Mutating a nanobody against a GOLD domain-containing protein

The target, a GOLD domain-containing protein: MKKIALFLVLVVTLFSCTTDNNDRENFNFDILPVESYILPESFKLGETYEIKLKYQRPTSCHIYQGLYYDKNLNTRTIAIQTATKANQVCTLELPPLSEVSFNFLVTATGSYIFKFYKGKDADDKNLFESVEIQVIP

The starting nanobody, numbered sequentially along its chain: EVQLLESGGGLVQPGGSLRLSCAASGRIFNIFAMAWFRQAPGKERELVSEIITPELIYYADSVKGRFTISRDNSKNTLYLQMNSLKPEDTAVYYCNAFVRDFSSYNNYWGQGTLVTVSS

Computed backbone of the complex, before any changes:
Amino acid sequence: MKKIALFLVLVVTLFSCTTDNNDRENFNFDILPVESYILPESFKLGETYEIKLKYQRPTSCHIYQGLYYDKNLNTRTIAIQTATKANQVCTLELPPLSEVSFNFLVTATGSYIFKFYKGKDADDKNLFESVEIQVIP
Amino acid sequence: EVQLLESGGGLVQPGGSLRLSCAASGRIFNIFAMAWFRQAPGKERELVSEIITPELIYYADSVKGRFTISRDNSKNTLYLQMNSLKPEDTAVYYCNAFVRDFSSYNNYWGQGTLVTVSS
């Protein structure tokens, strides 16, 4: 009886969480890989660097939303966020590579690790390319 | 975690205007989309408007032309300008933030702000 009651509570909780998104189907969300990037050989403490990225939109309907940018200690995980309108008819013509950039202020000594999202492998696991950049005082 | 704090609700006469604000704090850099939902007494919560970028905005048919959503990323604040208010707009209005990472997504909700439209 206790195991059955606990199991029912978990099932009800999971169903409750999924209903919050019923009216949110106007857009499709896609996280895209970083095709290429330009980084300096090293950073200087206190300086700001423009980090340039290129990415491939799968269709011309993909609209850039912004960067996925996660900060964890000296690590920065970066990917491209895009959206499409739901129910939009779109040709699969491959647009030219898109470019974006962000400014990076160097505030810590040691090094930074940039993890760039490179897509998924055959097992649906996320792939990353990591680059370590030293900070020169 | 993302925390959302709504303000700007109140009592207004039909035809009046209110401006709702929602301040976001916490791990806000990865907020993909923000939205306003509302729930009237005895009704299910409904999407009022959603913003991804200034070029990607949704409005429910019942509010088109009267409500304007905007997002100030420098202040991490979402706004809803509500004009030509009707008694049918009476509801608790909730701010929502949609955050996505590679393997999951999360919806974050404010506690809501009451809007009452009556004479």

All structures and effects on binding were computed rather than measured.

The first mutant combined E50S and F98L, and its predicted affinity was far lower than that of the starting sequence, which remained the working design. The binder's Glu50, in CDR2, had formed a salt bridge with target Arg24 and touched target Phe27, while Phe98, in CDR3, had rested against target Phe29. No reliable complex emerged. Serine lacks the charge and leucine the ring, so either loss might have been responsible.

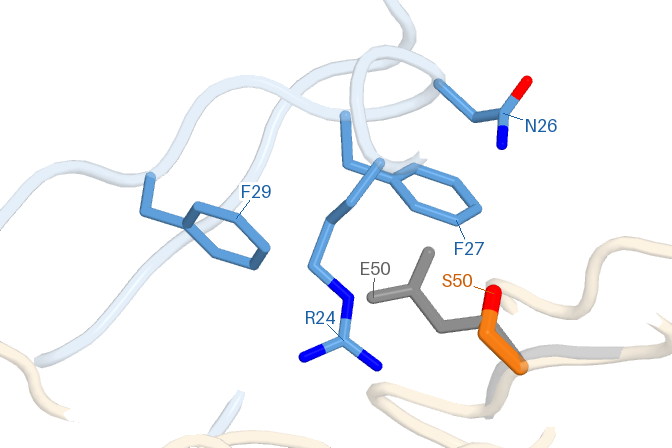
E50S overlaid on the working design's pose near target Arg24 and Phe27, with the old side chain gray, the new one orange and target residues blue. Throughout, dashed lines are the polar contacts of just the one model drawn; the discussion ignores those that don't recur across predictions.

The R100P and N107D changes, both in CDR3, were predicted to hurt binding and were dropped. Arg100 had leaned on target Ile31, whereas proline met target Phe29. Asn107 had hydrogen-bonded to target Arg24, but aspartate, despite its complementary charge, lay against target Phe7 instead. The binder's Ile52 gained a backbone hydrogen bond to target Gln65, apparently too little to offset lost packing at target Tyr69, Gln81 and Phe29.

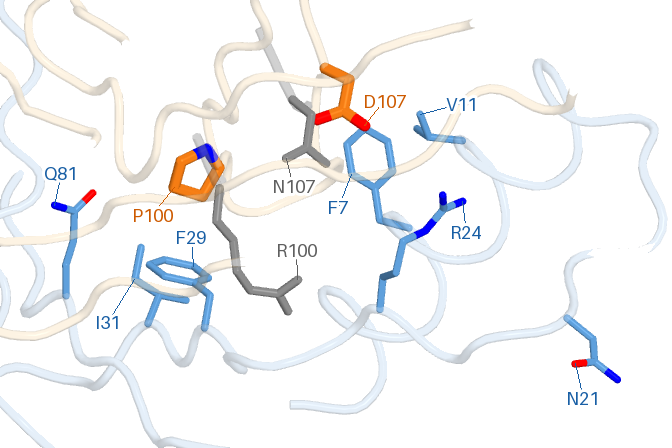
R100P and N107D, with target Phe7, Arg24, Phe29 and Ile31.

With L56I and F98Q, the computed affinity seemed far below that of the working design, and the pair was discarded. Leu56, in CDR2, had nestled against target Phe27, Ile63 and Lys85. Isoleucine branches closer to the backbone, and glutamine replaced the ring beside target Phe29 with a polar amide. Either could have disturbed the packing, but the mutant could not be placed with any certainty.

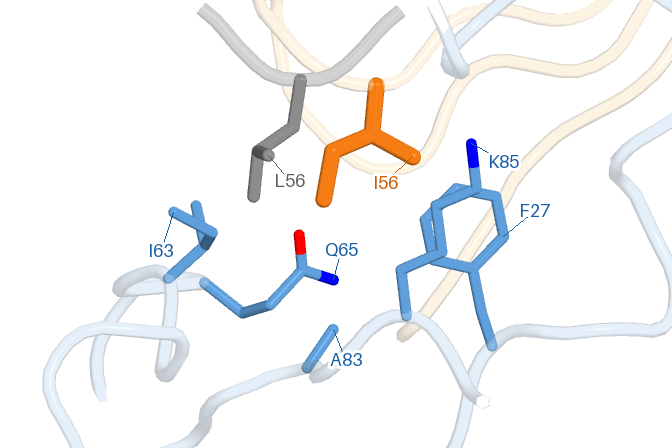
L56I, with target Phe27, Ile63 and Lys85.

Once N96K and F102W were introduced, binding was expected to decrease sharply, and neither was kept. In CDR3, Asn96 had hydrogen-bonded to target Arg24, and Phe102 had filled a largely hydrophobic pocket of target Ile31, Tyr68, Thr77, Ala79, Tyr117, Asn126 and Phe128. No dependable binding mode was found. Lysine may have been repelled by the arginine, or tryptophan may have been too bulky.

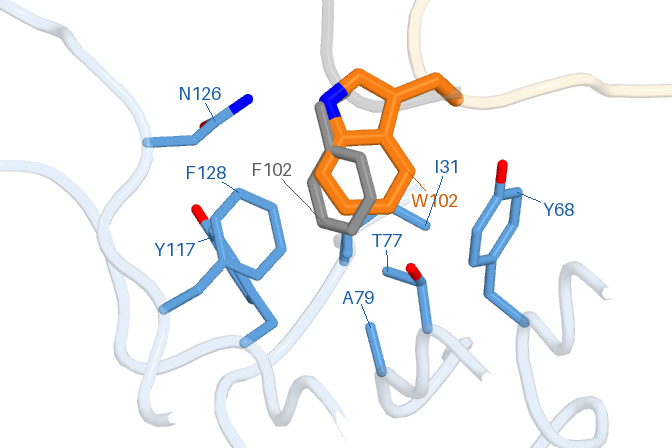
F102W, with target Ile31, Tyr68, Tyr117 and Phe128.

Carrying F29I and F102I, the binder was predicted to attach less firmly, so the working design stood. In CDR1, Ile29 touched target Tyr69 as phenylalanine had. Ile102 stayed in the pocket but no longer reached target Thr77 or Asn126, suggesting a looser fit. The binder's Tyr105 gained a hydrogen bond to target Asn22, while its Phe32 lost a backbone hydrogen bond to target Gln65, and packing at target Asp23 and Ala83 slipped.

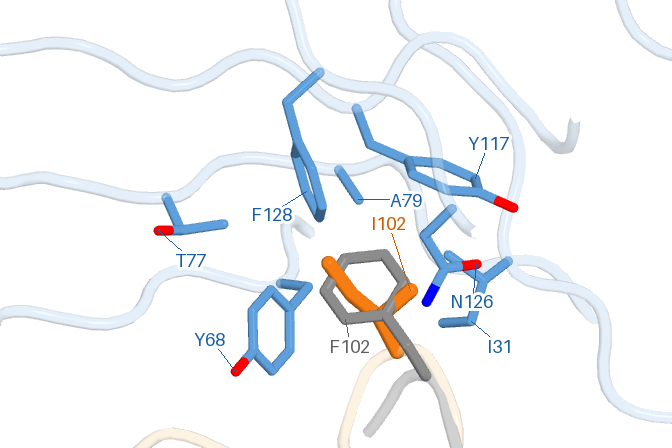
F102I, with target Ile31, Tyr68, Thr77, Asn126 and Phe128.

The mutant with F29G and A35L, both in CDR1, gave a large predicted loss of affinity and was set aside. Glycine removed the side chain that had met target Tyr69, and leucine added bulk where Ala35 had only grazed target Arg24. Lost packing, a floppier loop or crowding were all plausible, and there was no trustworthy structure to distinguish them.

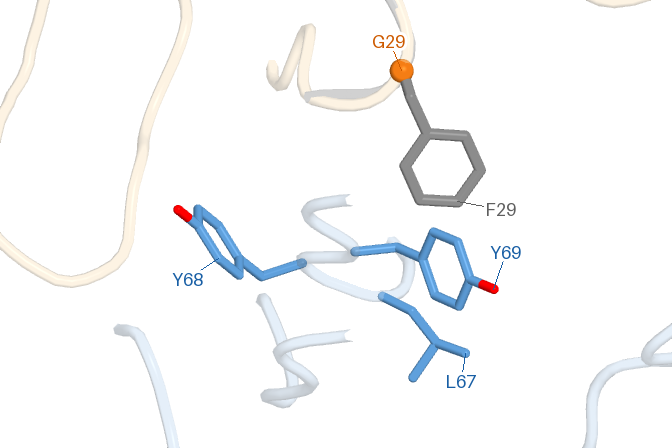
F29G overlaid on the working design's pose, near target Leu67, Tyr68 and Tyr69.

For the CDR3 pair F102L and Y105R, predicted affinity was similar to that of the working design, which was retained. Leu102 held on to target Ile31, Tyr68, Tyr117 and Phe128 but let go of Thr77, Ala79 and Asn126, and the binder's Phe32 left target Ala83. Tyr105 had made no lasting contact, whereas arginine formed a salt bridge with target Asp23. The new charge pair may have compensated for a less completely filled pocket.

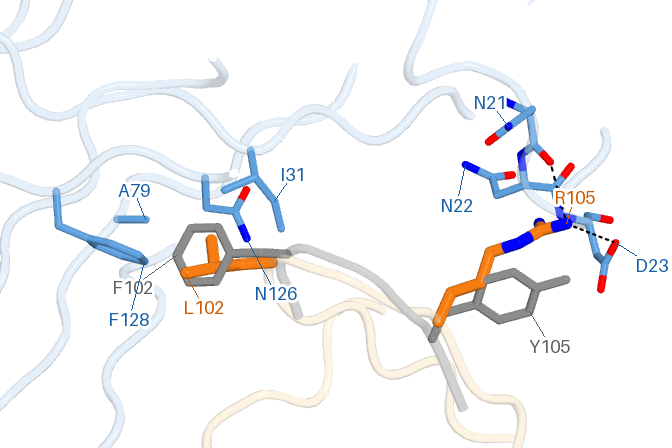
F102L and Y105R, with target Asp23, Ile31, Ala79 and Phe128.

The F98W and D101T changes in CDR3 were together predicted to be about neutral for binding and were not adopted. Trp98 preserved the contact with target Phe29 and extended to target Arg24, whose flat, charged end suits an aromatic neighbour. Asp101 had brushed target Tyr68, and threonine merely brushed Tyr68 and Ile31. Any gain may have been cancelled as the binder's Asn30 came away from target Tyr68, and its Arg100 from target Ile31.

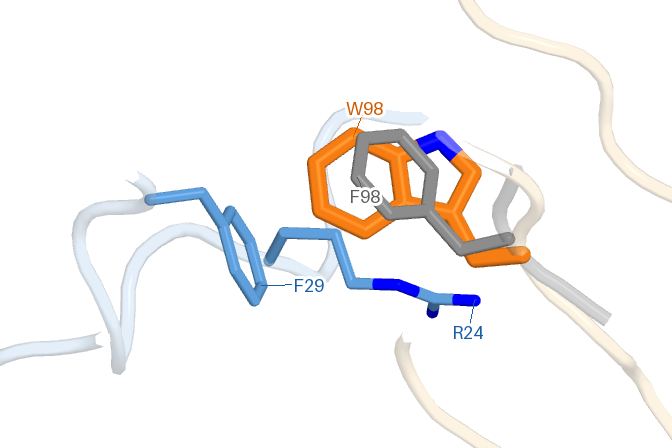
F98W, with target Arg24 and Phe29.

The mutant with I52F and F102I appeared to have much lower predicted affinity than the working design and was rejected. Ile52, in CDR2, had fitted among target Phe27, Phe29, Gln65 and Ala83, but phenylalanine kept only the aromatic partners. Ile102 missed target Thr77, Ala79 and Asn126. The binder shifted, losing its Phe29 contact with target Tyr69 and Phe32's hold on target Gln65's hydrogen bond and on Ala83. Since F102I had cost less alongside F29I, the bulkier ring at 52 probably added to the damage.

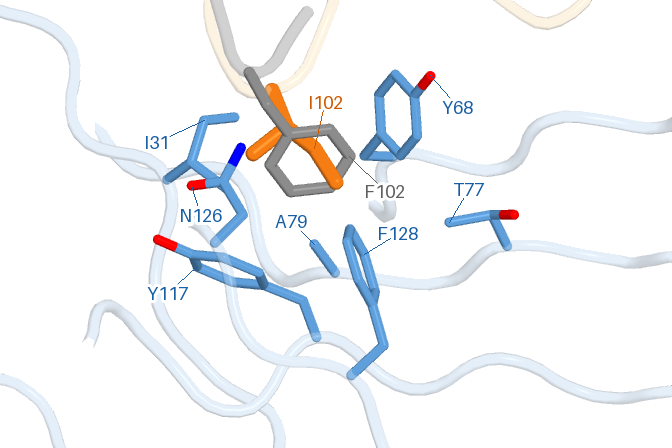
F102I, with target Ile31, Tyr68, Ala79, Tyr117 and Phe128.

With N30H and F102K in place, binding was expected to fall steeply, and both were left behind. Asn30, in CDR1, had lain against target Tyr68 and hydrogen-bonded to the backbone of target Tyr69, a geometry histidine might not reproduce. Lysine brought a charge to the position that had filled the hydrophobic pocket. Both explanations remained tentative, as no convincing complex was obtained.

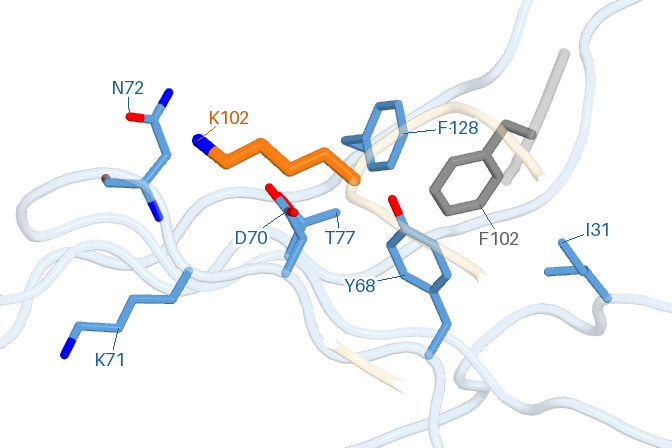
F102K overlaid on the working design's pose, near target Ile31, Tyr68 and Phe128.

Bearing R100L and N107P, the binder was predicted to hold the target far less firmly, and the working design stayed unchanged. Leucine could in principle have replaced Arg100's contact with target Ile31, but proline could not supply Asn107's hydrogen bond to target Arg24 and may have distorted CDR3. The mutant's placement was too uncertain to test either idea.

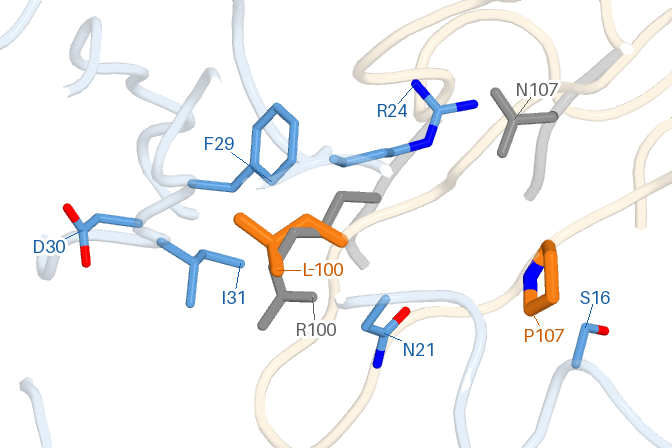
R100L and N107P, with target Arg24, Phe29 and Ile31.

Pairing F29L with E50W brought a large predicted drop in affinity, and neither went forward. Leucine offered target Tyr69 a smaller partner than the binder's Phe29, while tryptophan put a bulky, neutral ring in place of Glu50. No credible binding mode resulted. Like the mutant containing E50S, this one lacked the salt bridge to target Arg24, hinting that the charge mattered.

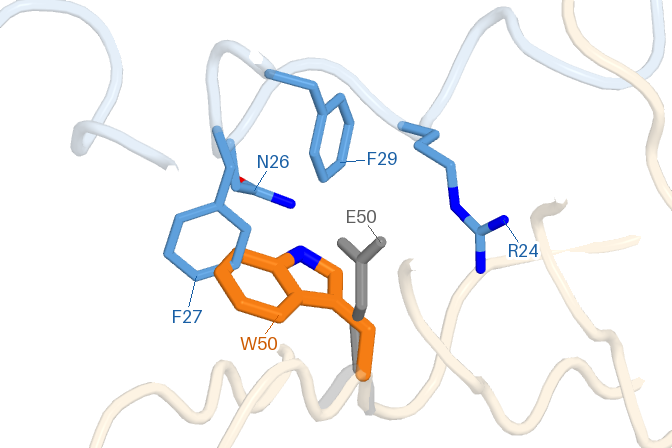
E50W overlaid on the working design's pose, near target Arg24, Phe27 and Phe29.

For Y105R with N106Y, predicted affinity was higher, and this mutant became the working design. Neither CDR3 position had previously engaged the target consistently. Arg105 now formed a salt bridge with target Asp23 and backbone hydrogen bonding with target Asp20, while Tyr106 rested on target Thr19. The binder's Phe32 gained target Ile31, although Phe32 and Ile52 left target Ala83 and framework Leu47 left Asp23. Reaching this acidic stretch with Phe102 intact probably helped, but neither mutation was tested alone.

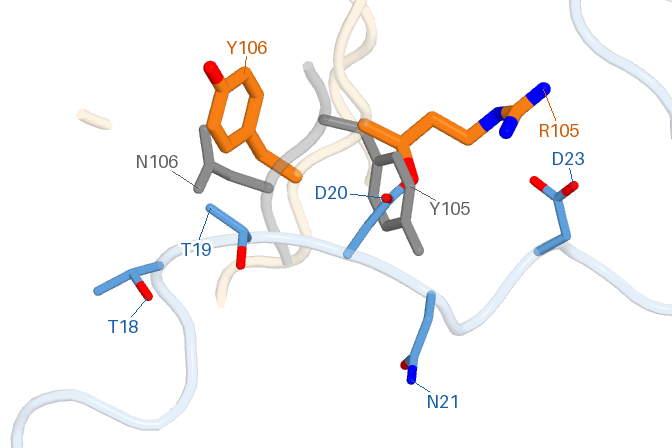
Y105R and N106Y, with target Thr19, Asp20 and Asp23.

The R27Y and T53F changes were predicted to hurt binding badly and were not retained. Arg27, in CDR1, had made a salt bridge with target Asp70, which tyrosine could not replace. Thr53, in CDR2, had sat against target Gln65, where phenylalanine may have lacked room. The complex could not be modelled reliably enough to separate these effects.

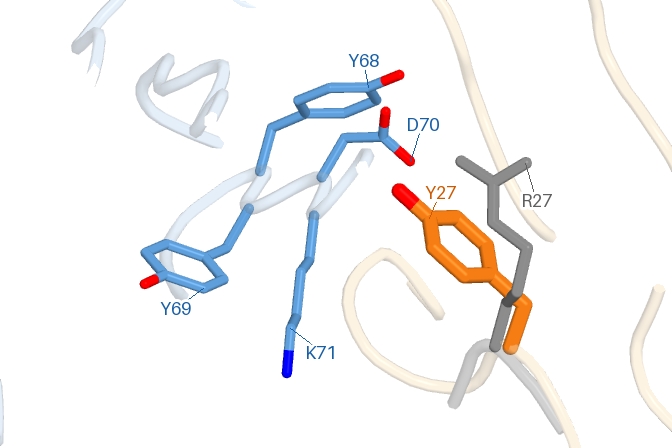
R27Y overlaid on the working design's pose, near target Tyr69, Asp70 and Lys71.

With F98Y and F102T, the computed affinity appeared far lower than that of the working design, which was kept. Phe98 had by then been touching both target Arg24 and Phe29, and tyrosine added a hydroxyl that might have been hard to accommodate. Threonine was probably too small and polar for the pocket around the binder's Phe102. No well-defined complex was available to confirm either reading.

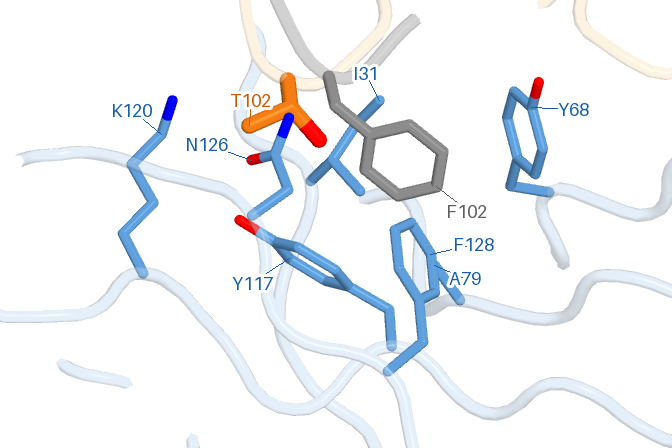
F102T overlaid on the working design's pose, near target Ile31, Tyr68, Tyr117 and Phe128.

Once F32Y and S103D were added, binding was expected to increase, and both entered the working design. In CDR1, Tyr32 kept phenylalanine's packing against target Phe29, Gln65, Gln81 and Thr82. It gave up target Ile31 and the hydrogen bond to Gln65 but hydrogen-bonded to the backbones of target Asp30 and Thr82, as a well-placed hydroxyl can. In CDR3, Ser103 had only skimmed target Asn126, whereas aspartate hydrogen-bonded to it and formed a salt bridge with target Lys120. The binder's Ile52 and Leu56 also met target Ala83. Either mutation, or both, could have supplied the gain.

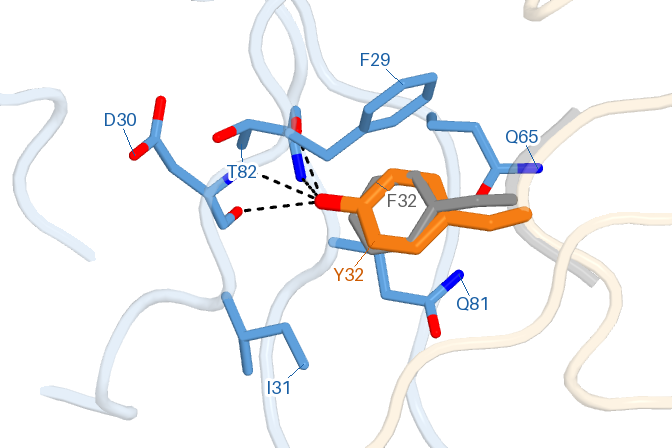
F32Y, with target Phe29, Asp30, Gln65, Gln81 and Thr82.

The best design overall carried F32Y, S103D, Y105R and N106Y, and was predicted to bind far better than the start. Its interface was modelled with confidence, although the earlier contacts of Arg105 and Tyr106 no longer featured in it.

Its sequence: EVQLLESGGGLVQPGGSLRLSCAASGRIFNIYAMAWFRQAPGKERELVSEIITPELIYYADSVKGRFTISRDNSKNTLYLQMNSLKPEDTAVYYCNAFVRDFDSRYNYWGQGTLVTVSS

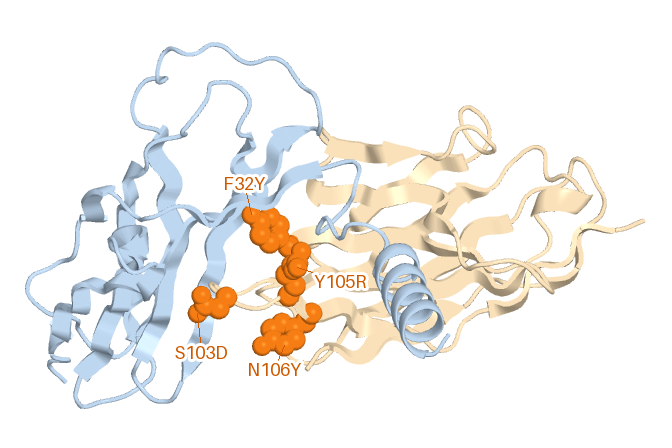
The final complex, with the target pale blue, the binder pale orange and side chains differing from the start as orange spheres.

Although mutations always came in pairs, the predictions favored a consistent set of features. Hydrophobic side chains carried the core: the binder's Phe102 in the pocket around target Ile31, Tyr68, Tyr117 and Phe128, its Ile52 and Leu56 by target Phe27, and phenylalanine or perhaps tryptophan at 98 against target Phe29. Tyrosine at 32 combined packing with hydrogen bonds to the target backbone, while the binder's Phe29 and Asn30 held target Tyr69 and Tyr68.

Around that core, the predictions favored matched polar partners: binder Glu50 and Asn96 for target Arg24, binder Arg27 for target Asp70, and binder Asp103 for target Lys120 and Asn126. Arginine at 105 with tyrosine at 106 was also favored, though its structural basis was less certain. Mutants that removed established salt bridges, put proline into CDR3, enlarged Ile52 or made position 102 polar or bulkier were disfavored. The predicted gains came from keeping the core and adding contacts through a hydroxyl or a previously underused position.